# Editing an antibody Fv against a (2Fe-2S) ferredoxin domain

The surface covered by this antibody Fv spanned a helical face, the neighbouring strands and a loop bearing a phenylalanine. It belonged to a (2Fe-2S) ferredoxin domain-containing protein from Bacillota.

Target sequence: MKVVVCIGSSCHIKGSRFVVEKLQELISKNNLEDRVELSGTFCIGRCQDGVCVTVDDKFFSVTPETTEDFFQKEVLARL

Starting Fv: VH: QVQLVQSGAEVKKPGASVKVSCKAFGYNFDDSNIHWVRQAPGQGLEWVGWIWVYTGLRNYAQKFQGRVTMTRDTSISTAYMELSRLRSDDTAVYYCARKLPDKTRIDIWGQGTMVTVSS VL: DIQMTQSPSSVSASVGDRVTIACRASESVGNRLNWYQQRPGKAPQLLIYAADNLQSGVPSRFSGSGSGTDFTLTINSLQPEDFATYYCQQEWGYHLTFGGGTKLEIK

Folding the sequences together gives this model.
């Protein structure tokens, strides 16, 4: 499973650093380092109300506050 | 003053690995992305990948997937690029370069490290 | 990946000339296009970012324009220090890519 977080300047202002940190923590807590590849890309202009994140090419808008819920529903539940 | 200082030139045989270092001075290293760009003799620039120093998050160009590893040690403000299974066409100058996360641009480049791969 | 095509691959010009260098992306990159100058034996240096923004310390004779797929670097009143190779670079796609370069030579 490949999770890609936007780290461009617009998404940085919206909290991409905190989204990445929270995802790294959740991956480690669930022992998923060898099943989930977390990487980054620059923003492609799809951000609406949060940080652009893709999970195996599916697009999501994620905030620091919604990251754990996103992980449960879209990452962990889909393994 | 803000600068990136790279390790010295390397001569390697095909099949070996090389690890190039990039030490940062004069700014908060933790708040940066370090890009690696190479240039074969007489050729253009080729992006290898980047590492986001704070998180360790990284992204590699497709042709280097499985052969490159980018790491950092924040205690000594140093980024690393290791390239394995070297071939003669990996002969190039390897540059590190800084991008701040809140900027749209790479602004400071290291002096480059010549890596020569010959049998 | 997004392919970047520069033209011309080389150009000869005289001091005082106006030079235009083109860069074309294989798909839209919005304004996420940067220009670099590289003098012989030196590391690249940023000239223009986000298509048309001049980097601090870069002379006003340099300008950038374009959006989407077609971009231009213009040098007005060429100076001796401007003889170098110029690269465009996109940062829109998942992976960054450079153009092939344009070598600007003294006539």
């Amino acid at each position: 499973m490949k999770v890609v977080v936007c780290i461009g300047s617009s998404c940085h202002i919206k909290g991409s650093r905190f989204v990445v940190e929270k995802l790294q923590e959740l991956i480690s807590k669930n022992n998923l380092e060898d099943r989930v590849e977390l990487s980054g890309t620059f923003c492609i202009g799809r951000c609406q109300d949060g940080v652009c994140v893709t999970v195996d090419d599916k697009f999501f808008s994620v905030t620091p506050e919604t990251t754990e819920d996103f992980f449960q529903k879209e990452v962990l539940a889909r393994l | 003053q803000v600068q990136l200082v790279q390790s010295g030139a390397e001569v390697k045989k095909p099949g070996a690995s090389v690890k190039v270092s990039c030490k940062a001075f004069g700014y908060n290293f933790d708040d940066s992305n370090i890009h690696w760009v190479r240039q074969a003799p007489g050729q253009g620039l080729e992006w290898v990948g980047w590492i986001w120093v704070y998180t360790g998050l990284r992204n590699y160009a497709q042709k280097f997937q499985g052969r490159v590893t980018m790491t950092r040690d924040t205690s000594i403000s140093t980024a690393y690029m290791e390239l394995s299974r070297l071939r003669s066409d990996d002969t190039a100058v390897y540059y590190c370069a800084r991008k701040l996360p809140d900027k749209t641009r790479i602004d400071i480049w290291g002096q480059g490290t010549m890596v020569t791969v010959s049998s | 990946d997004i392919q970047m095509t520069q033209s011309p691959s080389s150009v000869s010009a005289s001091v005082g000339d106006r030079v235009t260098i083109a860069c074309r992306a294989s798909e839209s990159v919005g304004n996420r296009l940067n220009w670099y100058q590289q003098r012989p034996g030196k590391a690249p240096q940023l000239l223009i970012y986000a298509a048309d923004n001049l980097q601090s310390g870069v002379p006003s004779r340099f300008s950038g324009s374009g959006s989407g797929t077609d971009f231009t670097l213009t040098i007005n009143s060429l100076q001796p220090e401007d003889f170098a190779t110029y690269y465009c670079q996109q940062e829109w796609g998942y992976h960054l890519t450079f153009g092939g370069g344009t070598k600007l030579e003294i006539k």

All structures and binding changes here came from computation, not experiment. Antibody residues are labelled heavy or light and numbered sequentially along each chain; residues without a chain label are the target's.

## Step 1: heavy N59S and D102N

Heavy N59 hydrogen-bonded to the G40 backbone, while heavy D102 grazed S9 and H12. Changing them to serine and asparagine was predicted to impair binding. No reliable pose emerged, and neither edit could be blamed alone.

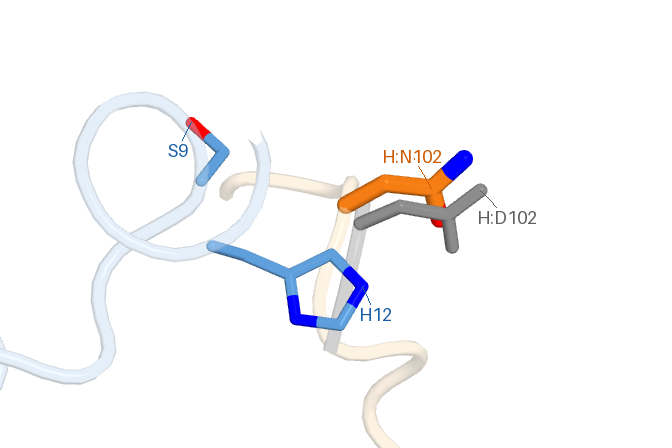
Heavy D102N near S9 and H12, with the old side chain gray, the new one orange and target residues blue. Throughout, dashed lines are the polar contacts of just the one model drawn; the description keeps to bonds found in a majority of the models.

## Step 2: heavy W52M and T55V

In CDR-H2, heavy W52 lay against I7, R17 and V20, and heavy T55 touched V20 and made a backbone hydrogen bond to Q24. The methionine and valine pair was predicted to destabilize the complex. Its geometry was uncertain, leaving the cause open.

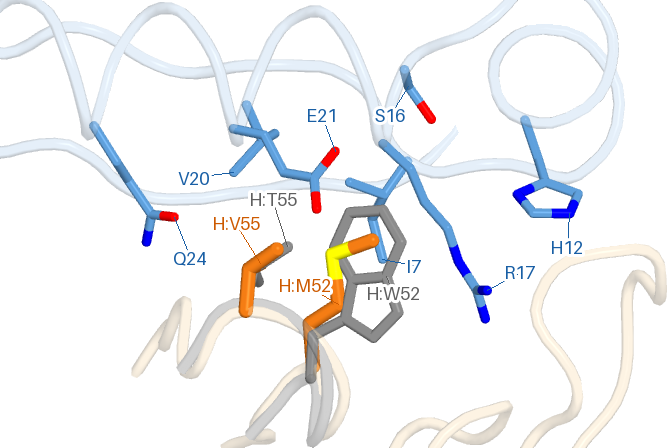
Heavy W52M and T55V with I7, R17, V20 and Q24.

## Step 3: heavy W52T and K103G

Threonine replaced the same tryptophan, and glycine replaced heavy K103, which skimmed S9. Predicted binding was severely impaired. Without a dependable pose, lost packing and a looser CDR-H3 were only possibilities.

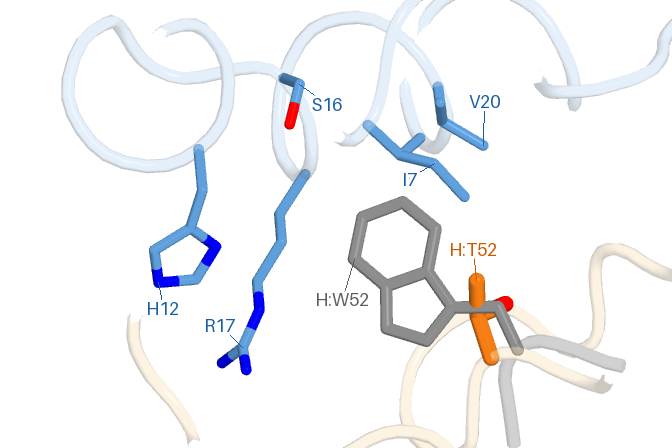
Heavy W52T beside I7, R17 and V20.

## Step 4: light W92F

Light W92, in marginal contact with C43 and G45, became phenylalanine. Predicted binding was essentially unchanged, and the edit was not kept. The smaller ring settled against C43, suggesting that either aromatic could fit.

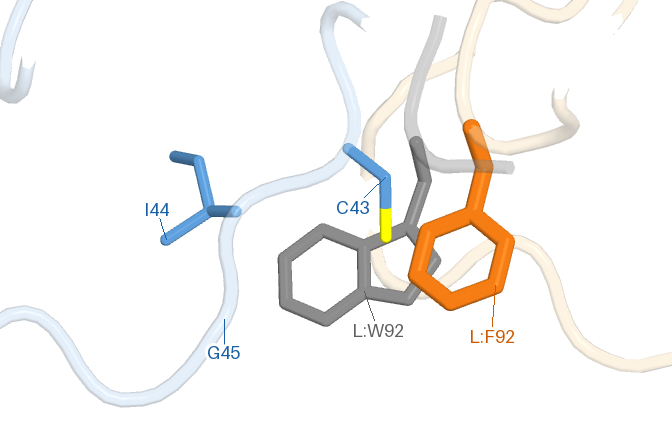
Light W92F near C43, I44 and G45.

## Step 5: light G93A

Alanine added a methyl group to light G93, which just reached T41. This was predicted to destabilize the complex greatly. The contacts offered no explanation, although CDR-L3 may have needed glycine's small size or backbone freedom.

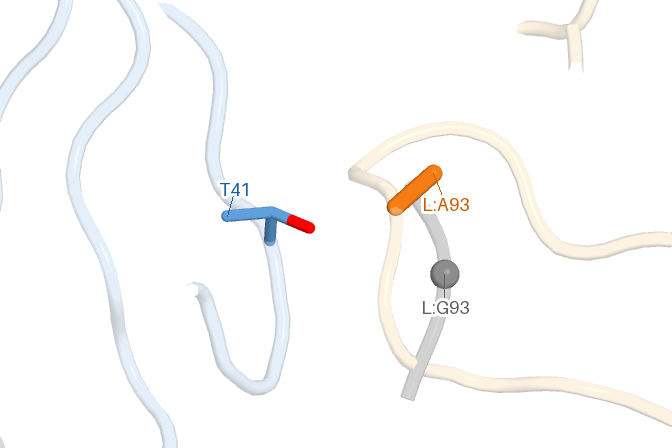
Light G93A next to T41.

## Step 6: light L96N

Light L96 rested against F42 and was changed to asparagine. The edit was predicted to impair binding. The new arrangement was unclear, but a polar amide was probably a poorer partner for a phenyl ring.

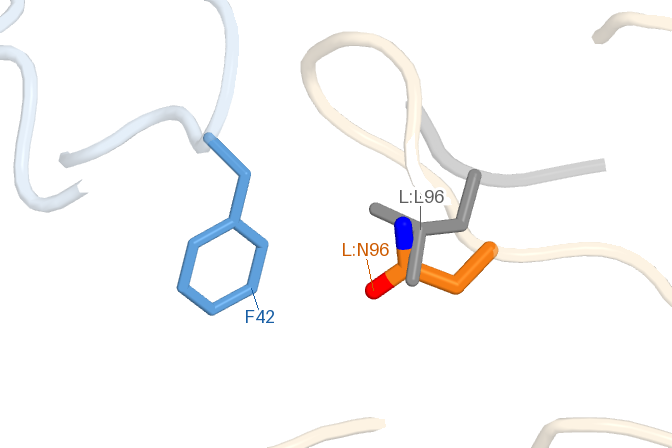
Light L96N with F42.

## Step 7: heavy W52L

Leucine took over heavy W52's place against I7, R17 and V20, with no accompanying edit. A large loss of binding was predicted. No trustworthy pose resulted; perhaps a short, branched side chain fitted this patch badly.

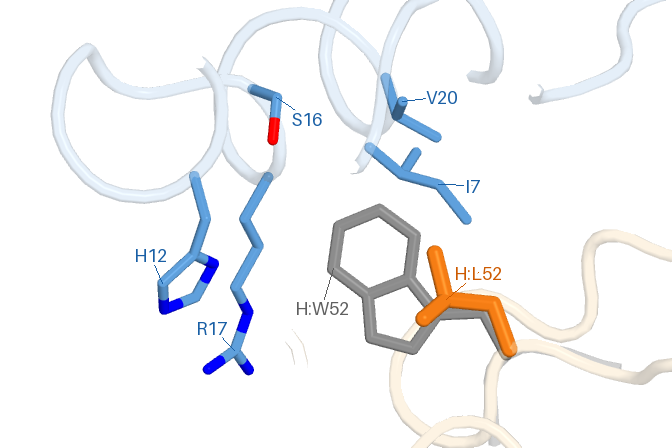
Heavy W52L beside I7, R17 and V20.

## Step 8: heavy N59L

Heavy N59, the G40 backbone's hydrogen-bond partner, became leucine. The modelled complex was strongly destabilized. Its pose was unresolved, but a nonpolar group may have sat poorly against polar backbone atoms.

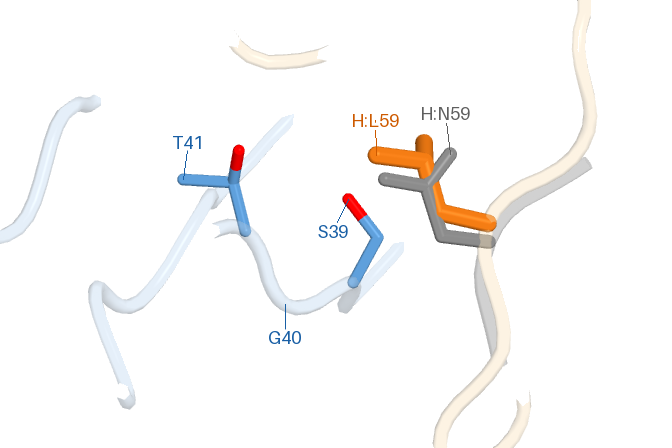
Heavy N59L near S39, G40 and T41.

## Step 9: heavy N59F

Phenylalanine replaced the same asparagine beside G40. It too was predicted to impair binding severely, again with no clear pose. The site apparently disfavored hydrophobic bulk, and the starting design remained the running best.

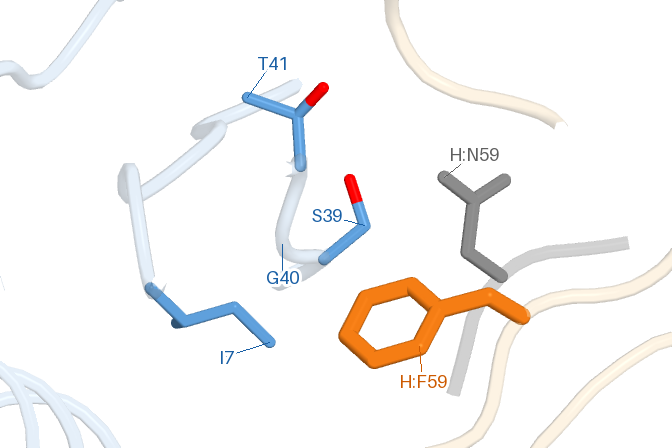
Heavy N59F with I7, S39, G40 and T41.

## Step 10: heavy P101N

Heavy P101, which leaned on H12 from CDR-H3, became asparagine. The edit was predicted to improve binding and gave a new running best. Asparagine kept the H12 contact, while heavy Y54 lost its hydrogen bond to E21. These contacts did not explain the gain, though removing proline may have relaxed the loop.

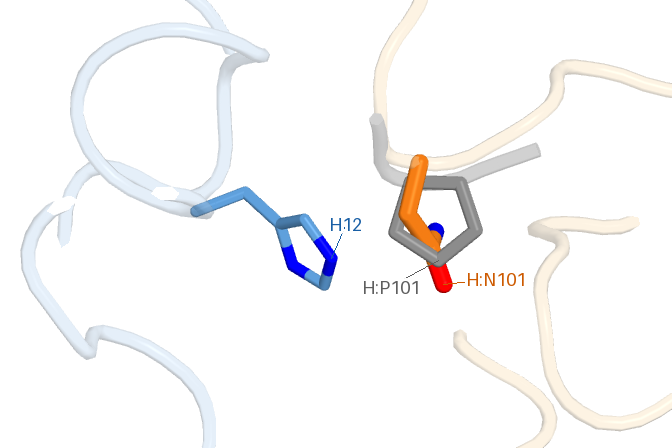
Heavy P101N beside H12.

## Step 11: heavy T104D and light Y94Q

Heavy T104 only brushed S9, while light Y94 lay against K2, V4 and S39 and hydrogen-bonded to S39. Together, aspartate and glutamine were predicted to stabilize the complex, and both were carried forward.

Heavy D104 hydrogen-bonded to the backbone and side chain of S9, a natural role for a carboxylate. Light Q94 contacted V4 and T41, with a backbone hydrogen bond to T41, and the light G93 backbone gained bonds to T41 and the F42 backbone. Heavy N33 lost contact with F42, and heavy N59 lost its G40 bond, which was evidently dispensable here. The new polar contacts plausibly outweighed those losses, but neither edit was tested alone.

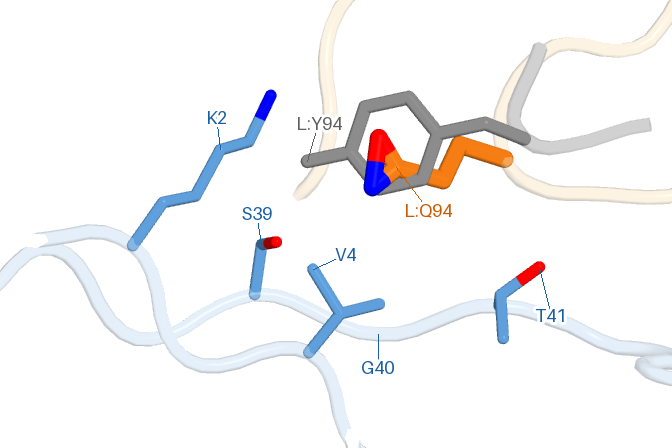
Light Y94Q among K2, V4, S39 and T41.

## Step 12: heavy W52M

In the running best, heavy W52 touched I7, S16, R17 and V20. Methionine, now tried by itself, was predicted to improve binding and was kept. It retained I7 and R17, while heavy Y54 shifted from E21 to F18.

A flexible, unbranched side chain may have fitted where leucine and threonine had not, letting its neighbours resettle. Step 2 had included heavy T55V and preceded the other retained edits, so either difference could explain its opposite result.

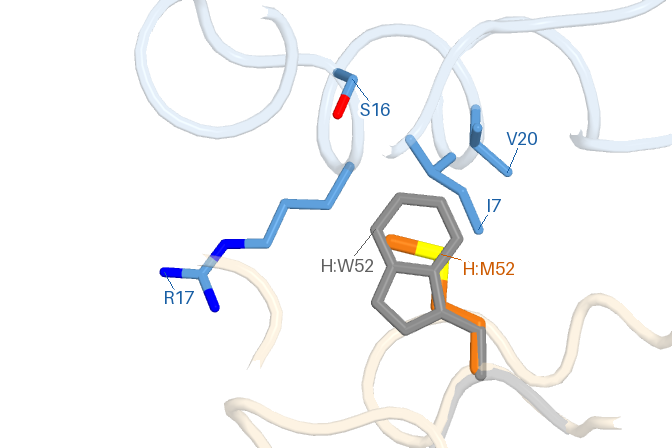
Heavy W52M with I7, S16, R17 and V20.

## Step 13: light G93I and Q94R

By now light G93 only grazed T41, and light Q94 touched V4 and hydrogen-bonded to K2 and S39. Substituting isoleucine and arginine impaired predicted binding. Light I93 scarcely reached T41, while light R94 contacted T41 and made a backbone hydrogen bond to it. Losing glutamine's bonds, placing a positive charge near K2 or removing glycine could each have contributed.

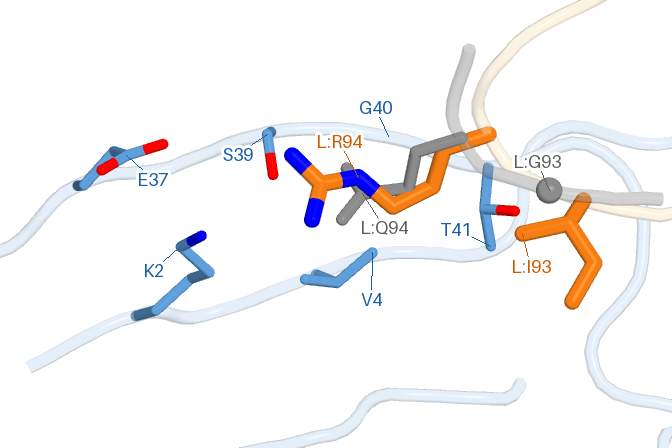
Light G93I and Q94R near K2, V4, S39 and T41.

## Step 14: heavy W50V

Heavy W50, spanning I7, G40 and F42, became valine. The complex was predicted to be much less stable. Valine reached only F42, suggesting that the broad indole was needed to cover this patch.

Elsewhere, heavy D31 lost its salt bridge to R17, light Q94 lost its K2 bond, and heavy Y54 moved from F18 to E21. Heavy N59 regained its G40 bond, apparently to little benefit.

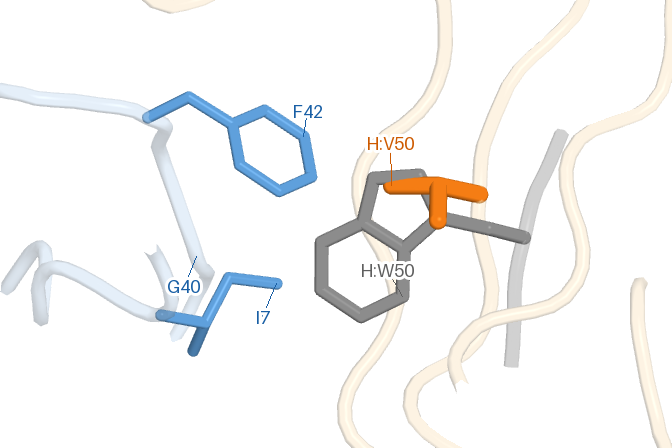
Heavy W50V with I7, G40 and F42.

## Step 15: light R32F

Light R32, in faint contact with C43 from CDR-L1, became phenylalanine. This was predicted to impair binding. The ring made fuller contact with C43, so the contacts did not account for the loss.

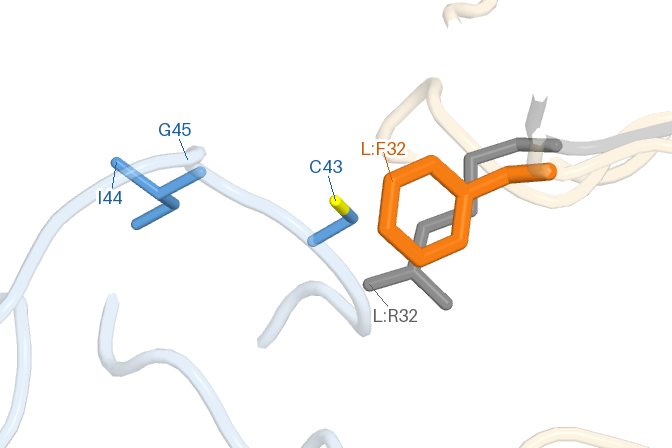
Light R32F near C43, I44 and G45.

## Step 16: heavy Y54E

Heavy Y54 lay against R17 and F18 before glutamate replaced it. The edit was predicted to destabilize the complex. Heavy E54 kept the R17 contact and formed a salt bridge there, but lost F18, while heavy D31 lost its own R17 bridge. Heavy N33 gained contact with F42, and heavy T55 with E21. The edit probably just traded one salt bridge for another at the cost of aromatic packing.

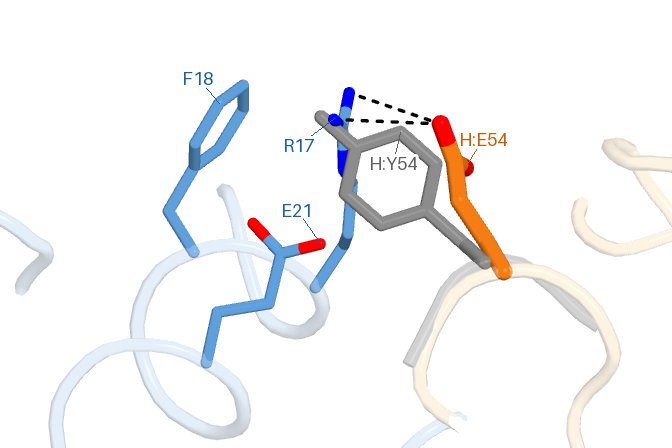
Heavy Y54E beside R17, F18 and E21.

## The final design and what the target wanted

The overall best came from step 12 and carried heavy W52M, P101N and T104D with light Y94Q. It was predicted to bind far better than the start, with a confidently modelled interface.

Final Fv: VH: QVQLVQSGAEVKKPGASVKVSCKAFGYNFDDSNIHWVRQAPGQGLEWVGWIMVYTGLRNYAQKFQGRVTMTRDTSISTAYMELSRLRSDDTAVYYCARKLNDKDRIDIWGQGTMVTVSS VL: DIQMTQSPSSVSASVGDRVTIACRASESVGNRLNWYQQRPGKAPQLLIYAADNLQSGVPSRFSGSGSGTDFTLTINSLQPEDFATYYCQQEWGQHLTFGGGTKLEIK

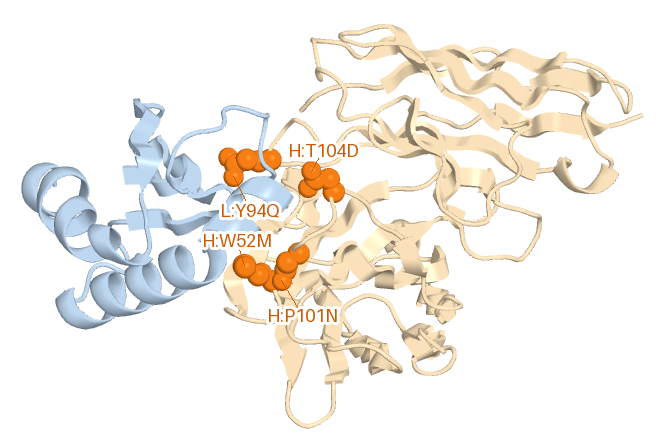
The final complex, with the target pale blue, the binder pale orange and side chains that differ from the start as orange spheres.

The predictions favored a largely hydrophobic enclosure for F42, with a broad aromatic at heavy W50 and a nonpolar side chain at light L96, alongside the untested heavy H35 and K99. Along the helical face, they favored flexible heavy M52 against I7 and R17, and aromatic heavy Y54 against R17 and F18. Heavy D31 paired with R17's charge, and heavy T55 and L57 covered V20. Polar side chains suited the remaining sites: heavy N101 at H12 and, tested as a pair, heavy D104 at S9 and light Q94 at K2 and S39.

The predictions argued against shrinking heavy W50, putting short branched residues at heavy position 52, adding hydrophobic bulk at heavy N59, making light L96 polar or replacing light G93. Added contact with C43 brought no predicted gain, and neither did trading heavy Y54's ring for a salt bridge.